# Nanobody swaps against a Haematospirillum HMA domain-containing protein

Target, the HMA domain-containing protein from Haematospirillum: MAELTIKISGMTCSGCARTVEKAVMGIPGVTSARVDLSRQEVTLEAQETLQLSTVQKAVEQAGFDIRAD

Starting nanobody, numbered sequentially along the chain: QVQLVESGGGLVQAGGSLRLSCTASGYSGHFDSMAWYRQAPGKERELVAAISDGGRTDYADSVKGRFTISRDNTKNTVSLQMDSLKPEDTAVYYCNASRYHREYGILIKFWGQGTQVTVSS

Modelled complex:
């Protein structure tokens, strides 16, 4: 299992957090997700076969941008 | 594919020493950081020591001067030399390695299954 942490622009409210959480939990191979609103981050646990582009697309399709650091 | 395998745990008397080793297999790339965490029963997992790809180290206050972390980047191996062991060091020790994928903006962490260290008084 791998743990992925993603910084997300514009995730500033609990409704946004729920939307992101639902989006990433819908990805095959994701087993859990947690959101840290103060850091604008989502952390998920997933099978190691999960493609990073799939995660990126799911977040973007939910209406959010990933903030590169 | 990526597997972190810990070794070197066991039972030891207080004042004794152990050396933990962890090798990441199935990974051809570079880890930005490797680390050891531990978790005692009923407690949260805590950082013990970390080492960057440049060799910068960080230690929990409780282990400074007693534990030494090192890594071999060519073998993706991290080691923890544990000297002057105390009963309070009893825990499951977990290997950790991380990589940041800039093209996706994703930080990935990999965890080992853990190795038990038991220090008897």
């Amino acid at each position: 299992m791998a743990e992925l942490t993603i910084k997300i622009s514009g995730m500033t409210c609990s409704g946004c957090a729920r939307t992101v959480e639902k989006a990433v939990m819908g990805i095959p191979g994701v087993t859990s997700a947690r959101v840290d609103l103060s850091r604008q981050e989502v952390t998920l646990e997933a099978q190691e076969t999960l493609q990073l582009s799939t995660v990126q697309k799911a977040v973007e399709q939910a209406g959010f941008d990933i903030r590169a650091d | 594919q990526v597997q972190l395998v810990e070794s070197g745990g066991g039972l030891v008397q207080a004042g004794g020493s152990l050396r933990l080793s962890c090798t990441a297999s199935g990974y051809s790339g570079h880890f930005d950081s490797m680390a050891w965490y531990r978790q005692a029963p009923g407690k949260e997992r805590e950082l013990v020591a970390a080492i960057s790809d440049g060799g910068r180290t960080d230690y929990a206050d409780s282990v400074k001067g007693r534990f030494t972390i090192s890594r071999d980047n060519t073998k993706n191996t991290v080691s923890l030399q544990m000297d002057s062991l105390k009963p309070e060091d009893t825990a499951v020790y977990y290997c950790n390695a991380s990589r940041y994928h800039r093209e996706y903006g994703i930080l990935i962490k990999f965890w080992g299954q853990g190795t038990q260290v038991t220090v008897s008084s």

All structures and outcomes described here were predicted by a model, and none was measured in an experiment.

## The CDR3 loop and its base

Round 1 made the swap I106S in the binder's third complementarity-determining region (CDR3), where isoleucine had nestled among target L4, I6, L52 and V55. Its predicted effect was to reduce binding, and the starting design remained the parent sequence. The variant could not be placed reliably on the target, probably because a small, polar serine covered this hydrophobic patch poorly.

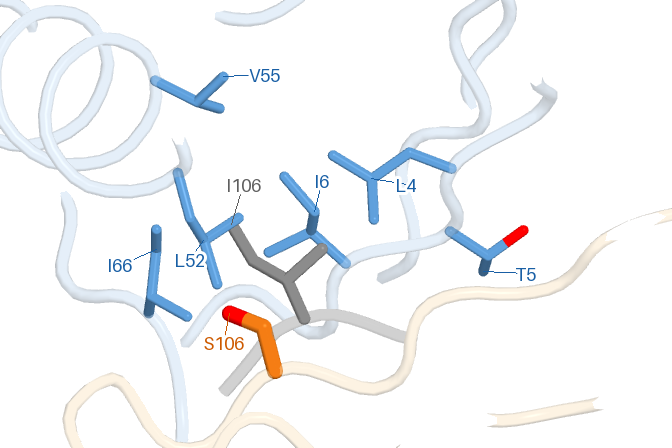
I106S, with the old side chain in gray, the new one in orange, and target L4, T5, I6, L52, V55 and I66 in blue. Only one of the repeated predictions is pictured each time, with dashes for its possible hydrogen bonds; some don't hold up in repeat predictions, and the text doesn't count them.

Round 2 introduced S98G at the base of CDR3, where serine had no consistent target contact. The model indicated a weaker interface, and the swap was set aside. The variant's binding geometry was uncertain, and the contacts offered no explanation.

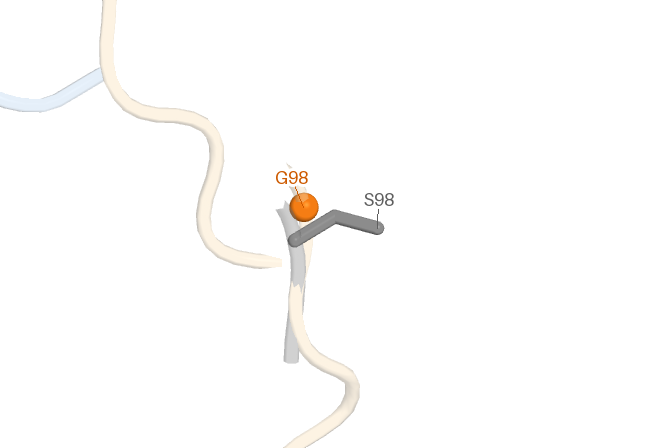
S98G, with no target residue near enough to draw.

Round 3 tested Y100R at a binder tyrosine that lay against target D69 and hydrogen-bonded to its backbone. With this swap, the binder's predicted hold loosened, so Y100 stayed. No dependable complex emerged. Arginine might have paired with the acidic D69, but repulsion from target R67 may have offset that.

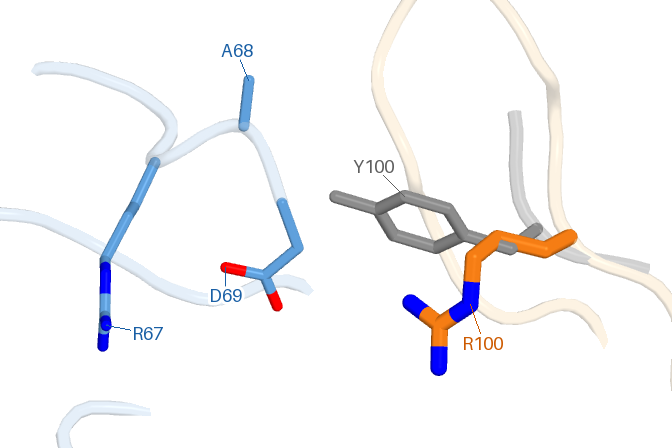
Y100R beside target R67, A68 and D69.

## Contacts with the target's helix and first strand

Round 4 combined Y104W/L107S. Binder Y104 had rested on L52, S53 and Q56 of the target helix, while binder L107 met target strand residue T5 through its side chain and a backbone hydrogen bond. The upshot was poorer predicted binding, and neither swap was kept. The new contacts were unresolved, and either the bulkier ring or the loss of leucine could have been responsible.

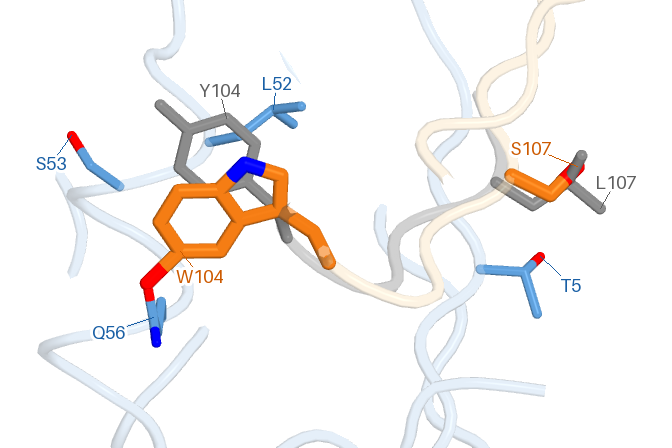
Y104W/L107S with target T5, L52, S53 and Q56.

Round 5 changed the same helix-facing and strand-facing residues with Y104P/L107T. Applied to the parent sequence, the pair disfavored binding in the model and was dropped. The variant had no well-defined placement. Proline removes the aromatic surface and constrains the backbone, but its effect could not be separated from that of threonine.

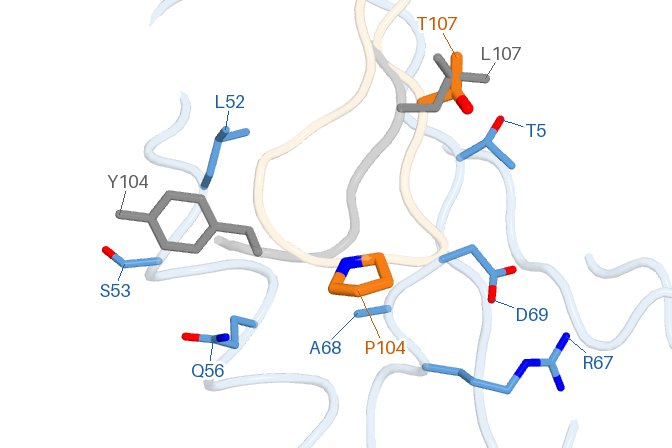
Y104P/L107T laid onto the parent's pose, near target T5, L52, S53, Q56 and R67 to D69.

Round 6 made F110V, replacing a binder ring that touched target A2 and E48. The variant reduced predicted binding and was not retained. Its position on the target was unclear, but valine was plausibly too short to span those residues.

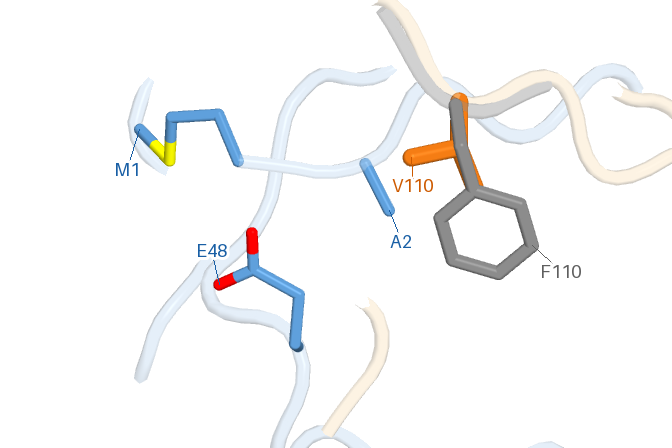
F110V with target M1, A2 and E48.

Round 7 paired H101W/F110A, at a binder histidine touching target L52 and the phenylalanine touching target A2 and E48. According to the model the interface weakened, so the parent sequence stood. No credible arrangement was found. Loss of the F110 ring would fit round 6, although tryptophan may also have contributed.

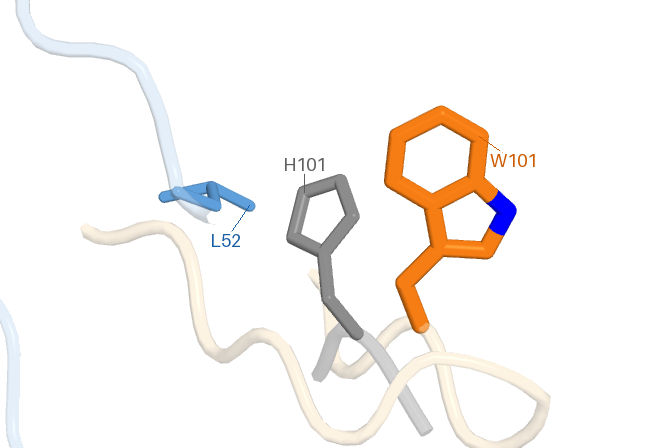
H101W laid onto the parent's pose, beside target L52.

Round 8 introduced R99Y/H101D. Binder R99 had no persistent target contact, and H101 leaned on target L52. With these swaps the predicted hold tightened, and both entered the parent sequence. Y99 likewise had no regular partner, D101 still met target L52, and binder I108 largely withdrew from that leucine. These contacts did not explain the gain. The lower positive charge may have suited the loop, but neither swap was tested alone.

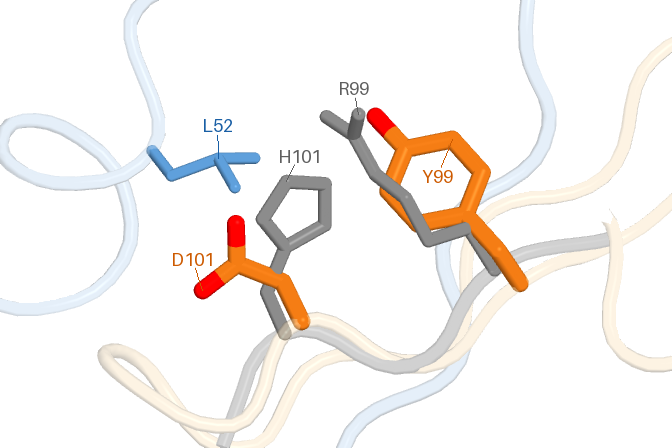
R99Y/H101D with target L52.

Round 9 tested Y104F/I108Y. Binder Y104 covered target L52, S53 and Q56, whereas I108 only grazed target A2, E3, L4 and L52. The result was a sharp deterioration in predicted binding, and the pair was discarded. No trustworthy complex was obtained, leaving both the missing hydroxyl at 104 and the added bulk at 108 as possible causes.

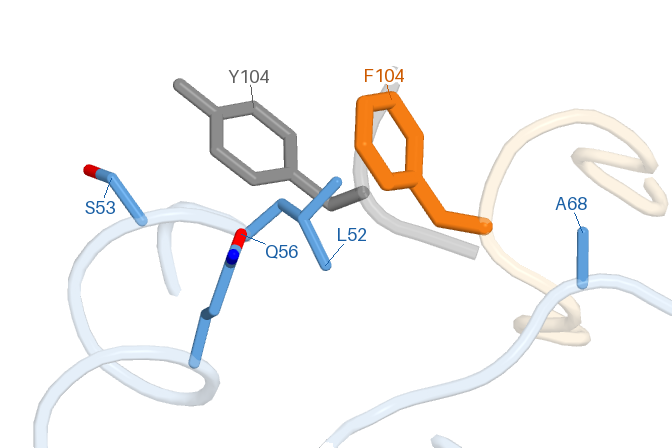
Y104F with target L52, S53, Q56 and A68.

## The base and hydrophobic face of CDR3

Round 10 repeated S98G, now beside Y99 and D101, with the serine still lacking a regular target partner. Applied to this parent sequence, the swap favored predicted binding and was carried forward. G98 gained no contact, and the packing of binder Y100 on target D69 and of binder K109 on target E3 was lost. Glycine may instead have let the altered loop adopt a less strained shape. The reversal from round 2 indicated that its effect depended on the surrounding sequence.

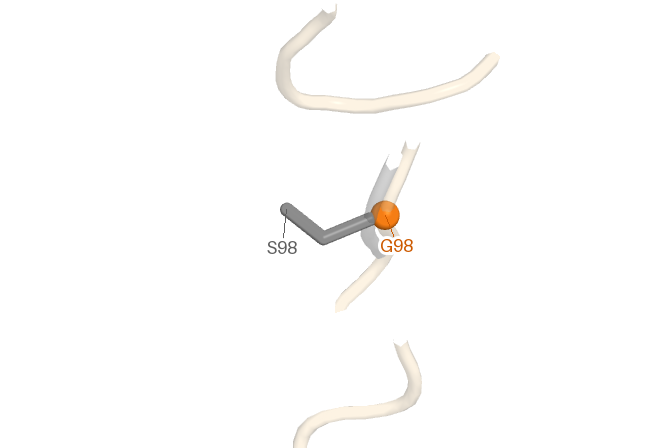
S98G, with no target residue within drawing range.

Round 11 made I108Y alone, at a binder isoleucine that now sat against target L4. Its effect was to reduce predicted binding greatly, and I108 was retained. The model could not settle on a complex. A tyrosine ring was probably too large for the space beside the target strand, which could also account for round 9.

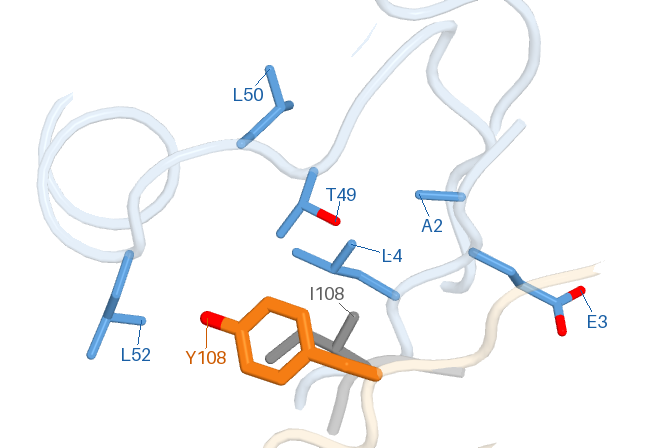
I108Y among target A2, E3, L4, T49, L50 and L52.

Round 12 combined Y104T/I106P, changing the binder's contacts with the target helix and with the patch formed by target L4, I6, L52 and V55. The model reported a far weaker interface, and both swaps were rejected. New contacts could not be assigned. Threonine offers less surface than tyrosine, and proline may have distorted the neighboring backbone pairing with target T5.

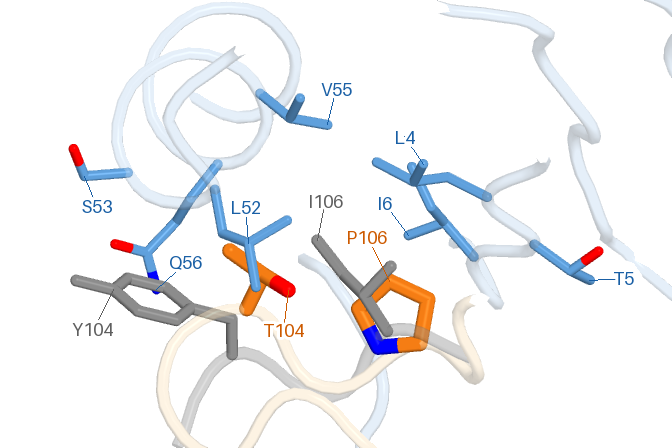
Y104T/I106P laid onto the parent's pose, with target L4 to I6, L52, S53, V55 and Q56.

Round 13 altered the same contacts with Y104M/I106L. The binder's modelled hold loosened markedly, and the parent sequence was kept. Although both replacements were hydrophobic, the variant found no reliable binding mode. This suggested that side-chain shape mattered at one or both positions.

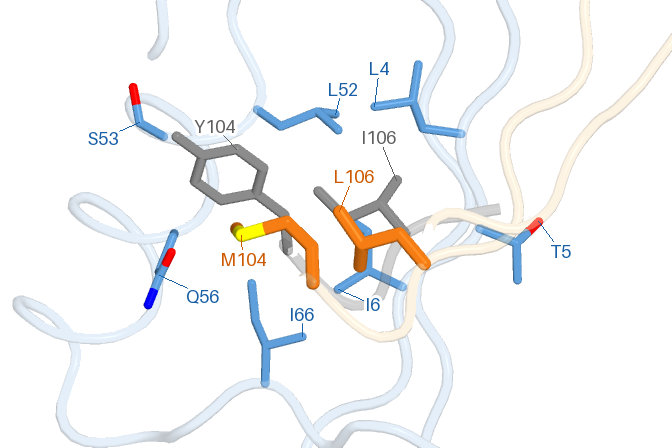
Y104M/I106L with target L4 to I6, L52, S53, Q56 and I66.

## The strand pairing and adjacent helix

Round 14 tested L107T alone, where the binder leucine lay against target T5 and shared a backbone hydrogen bond with it. Overall, predicted binding deteriorated, so leucine stayed. T107 preserved the hydrogen bond but lost the packing, and binder framework residue V2 lost its backbone hydrogen bond to target E48. Threonine generally suits strands, but it apparently lacked the nonpolar reach needed here.

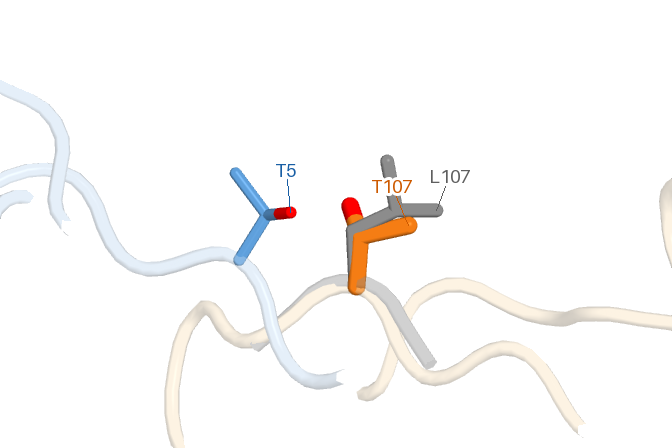
L107T opposite target T5.

Round 15 made Y104R, replacing the binder ring over target L52, S53 and Q56. In the parent sequence, this swap strongly disfavored predicted binding and was not adopted. The bound arrangement was indeterminate. A flexible, charged side chain was probably a poor substitute for a flat ring on this uncharged stretch of helix.

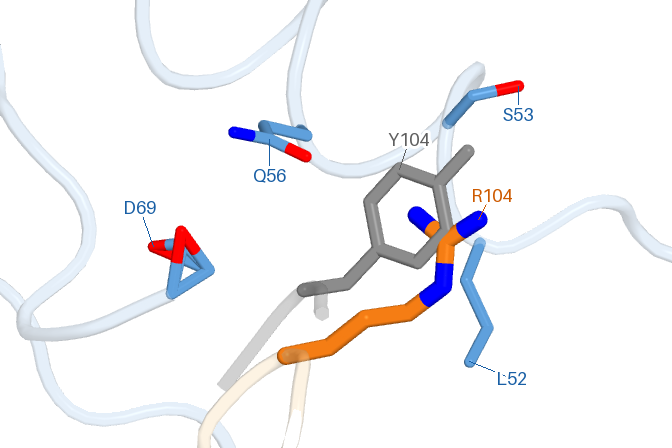
Y104R with target L52, S53, Q56 and D69.

Round 16 introduced K109Q, at a binder lysine whose backbone hydrogen-bonded to that of target E3. The variant improved predicted binding and became the parent sequence. Q109 kept the backbone pairing and added a side-chain hydrogen bond to E3. Although lysine is complementary in charge to glutamate, the shorter, neutral amide appeared better placed to engage it.

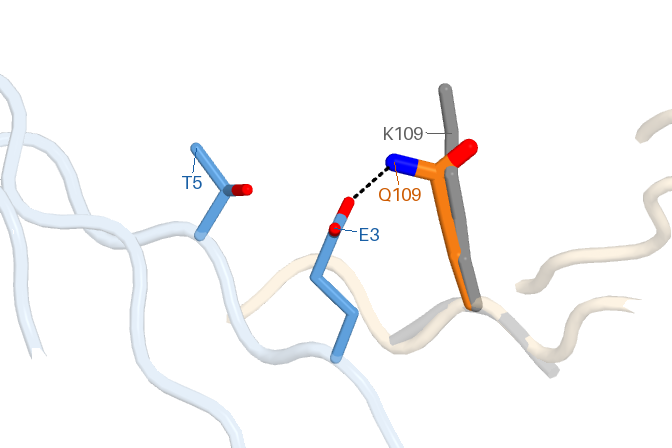
K109Q with target E3 and T5.

## CDR2 and the interface margins

Round 17 made D58N in the binder's CDR2, at a residue with no sustained target contact. The model showed a much weaker interface, and D58 was kept. The variant could not be positioned with confidence. Contacts did not account for this, although an indirect effect of removing the charge was possible.

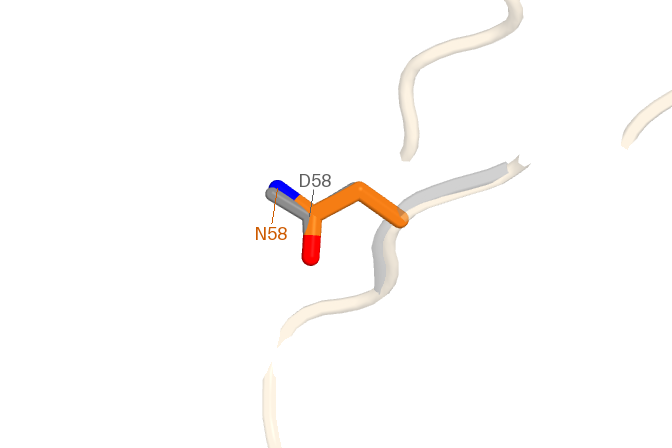
D58N laid onto the parent's pose, with no target residue close enough to show.

Round 18 tested Y100T, where the binder tyrosine still hydrogen-bonded to the backbone of target D69. With this swap the predicted hold was essentially unchanged, and the parent sequence stayed as it was. T100 made no lasting target contact, so the bond seemed dispensable. The loss in round 3 may therefore have reflected arginine itself or the earlier loop sequence.

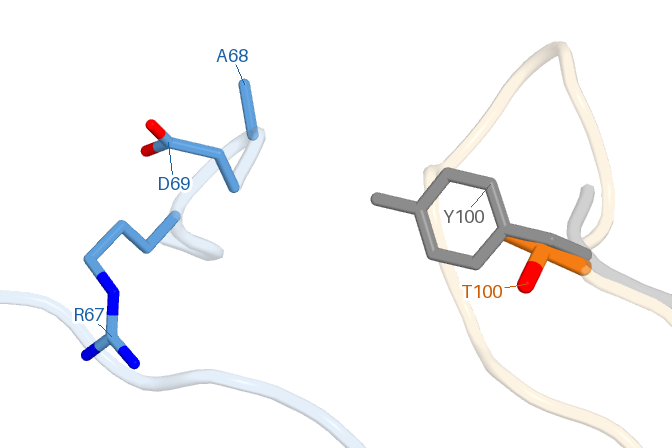
Y100T beside target R67, A68 and D69.

Round 19 made L107S alone, at the binder leucine paired with and resting on target T5. The outcome was a decline in predicted binding, and the swap was not kept. S107 retained the backbone bond but not the packing. Binder Q109 also lost its side-chain bond to target E3, while binder Y100 regained packing against target D69. As with threonine, backbone pairing seemed unable to make up for leucine's missing surface.

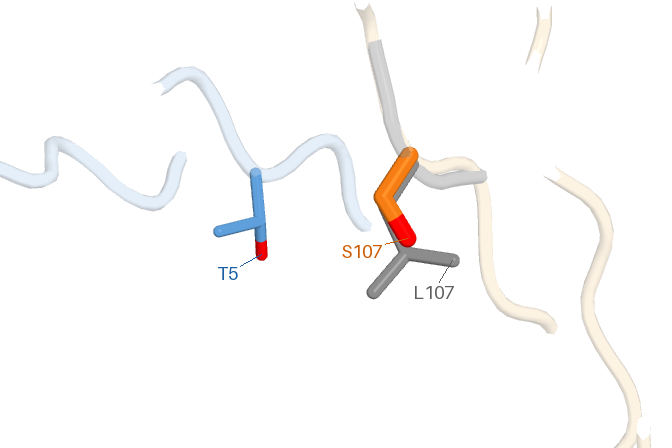
L107S opposite target T5.

## The whole interface

The best design carried S98G/R99Y/H101D/K109Q. It was predicted to bind far better than the starting nanobody, although confidence in its modelled interface was only moderate.

Best design: QVQLVESGGGLVQAGGSLRLSCTASGYSGHFDSMAWYRQAPGKERELVAAISDGGRTDYADSVKGRFTISRDNTKNTVSLQMDSLKPEDTAVYYCNAGYYDREYGILIQFWGQGTQVTVSS

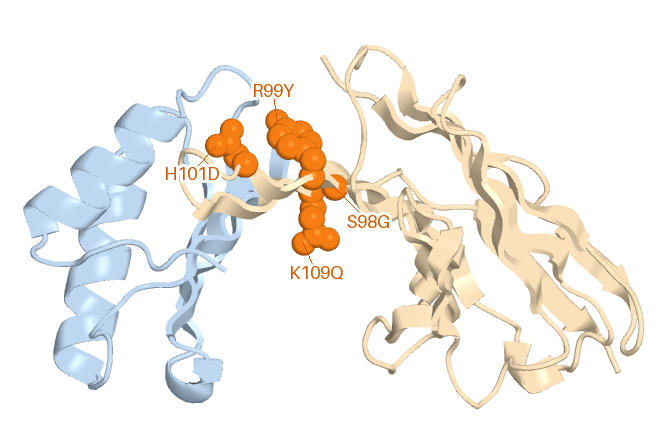
The final complex, with the target in pale blue, the binder in pale orange and side chains that differ from the start as orange spheres.

The predictions favored a CDR3 that paired with the target's first strand and covered the hydrophobic surface between that strand and the helix. Isoleucine was preferred at binder position 106, against target L4, I6, L52 and V55, and at 108, against target L4. Tyrosine suited binder position 104, over target L52, S53 and Q56, and phenylalanine suited 110, beside target A2 and E48, the latter also held by binder V2. Along the strand, the model favored leucine at binder 107 opposite target T5, and a hydrogen-bonding glutamine at binder 109 opposite target E3.

Elsewhere in the binder, the predictions favored keeping D58 and taking Y99 and D101 together, with G98 helpful only once that pair was present. Position 100 tolerated threonine. The predictions disfavored small polar residues at 106 or 107, a bulky ring at 108, a smaller side chain at 110, and arginine at 100 or 104. Other replacements at 104 and 106, even conservative ones, also lowered predicted binding, but they were tested only in pairs and their individual effects remained unknown.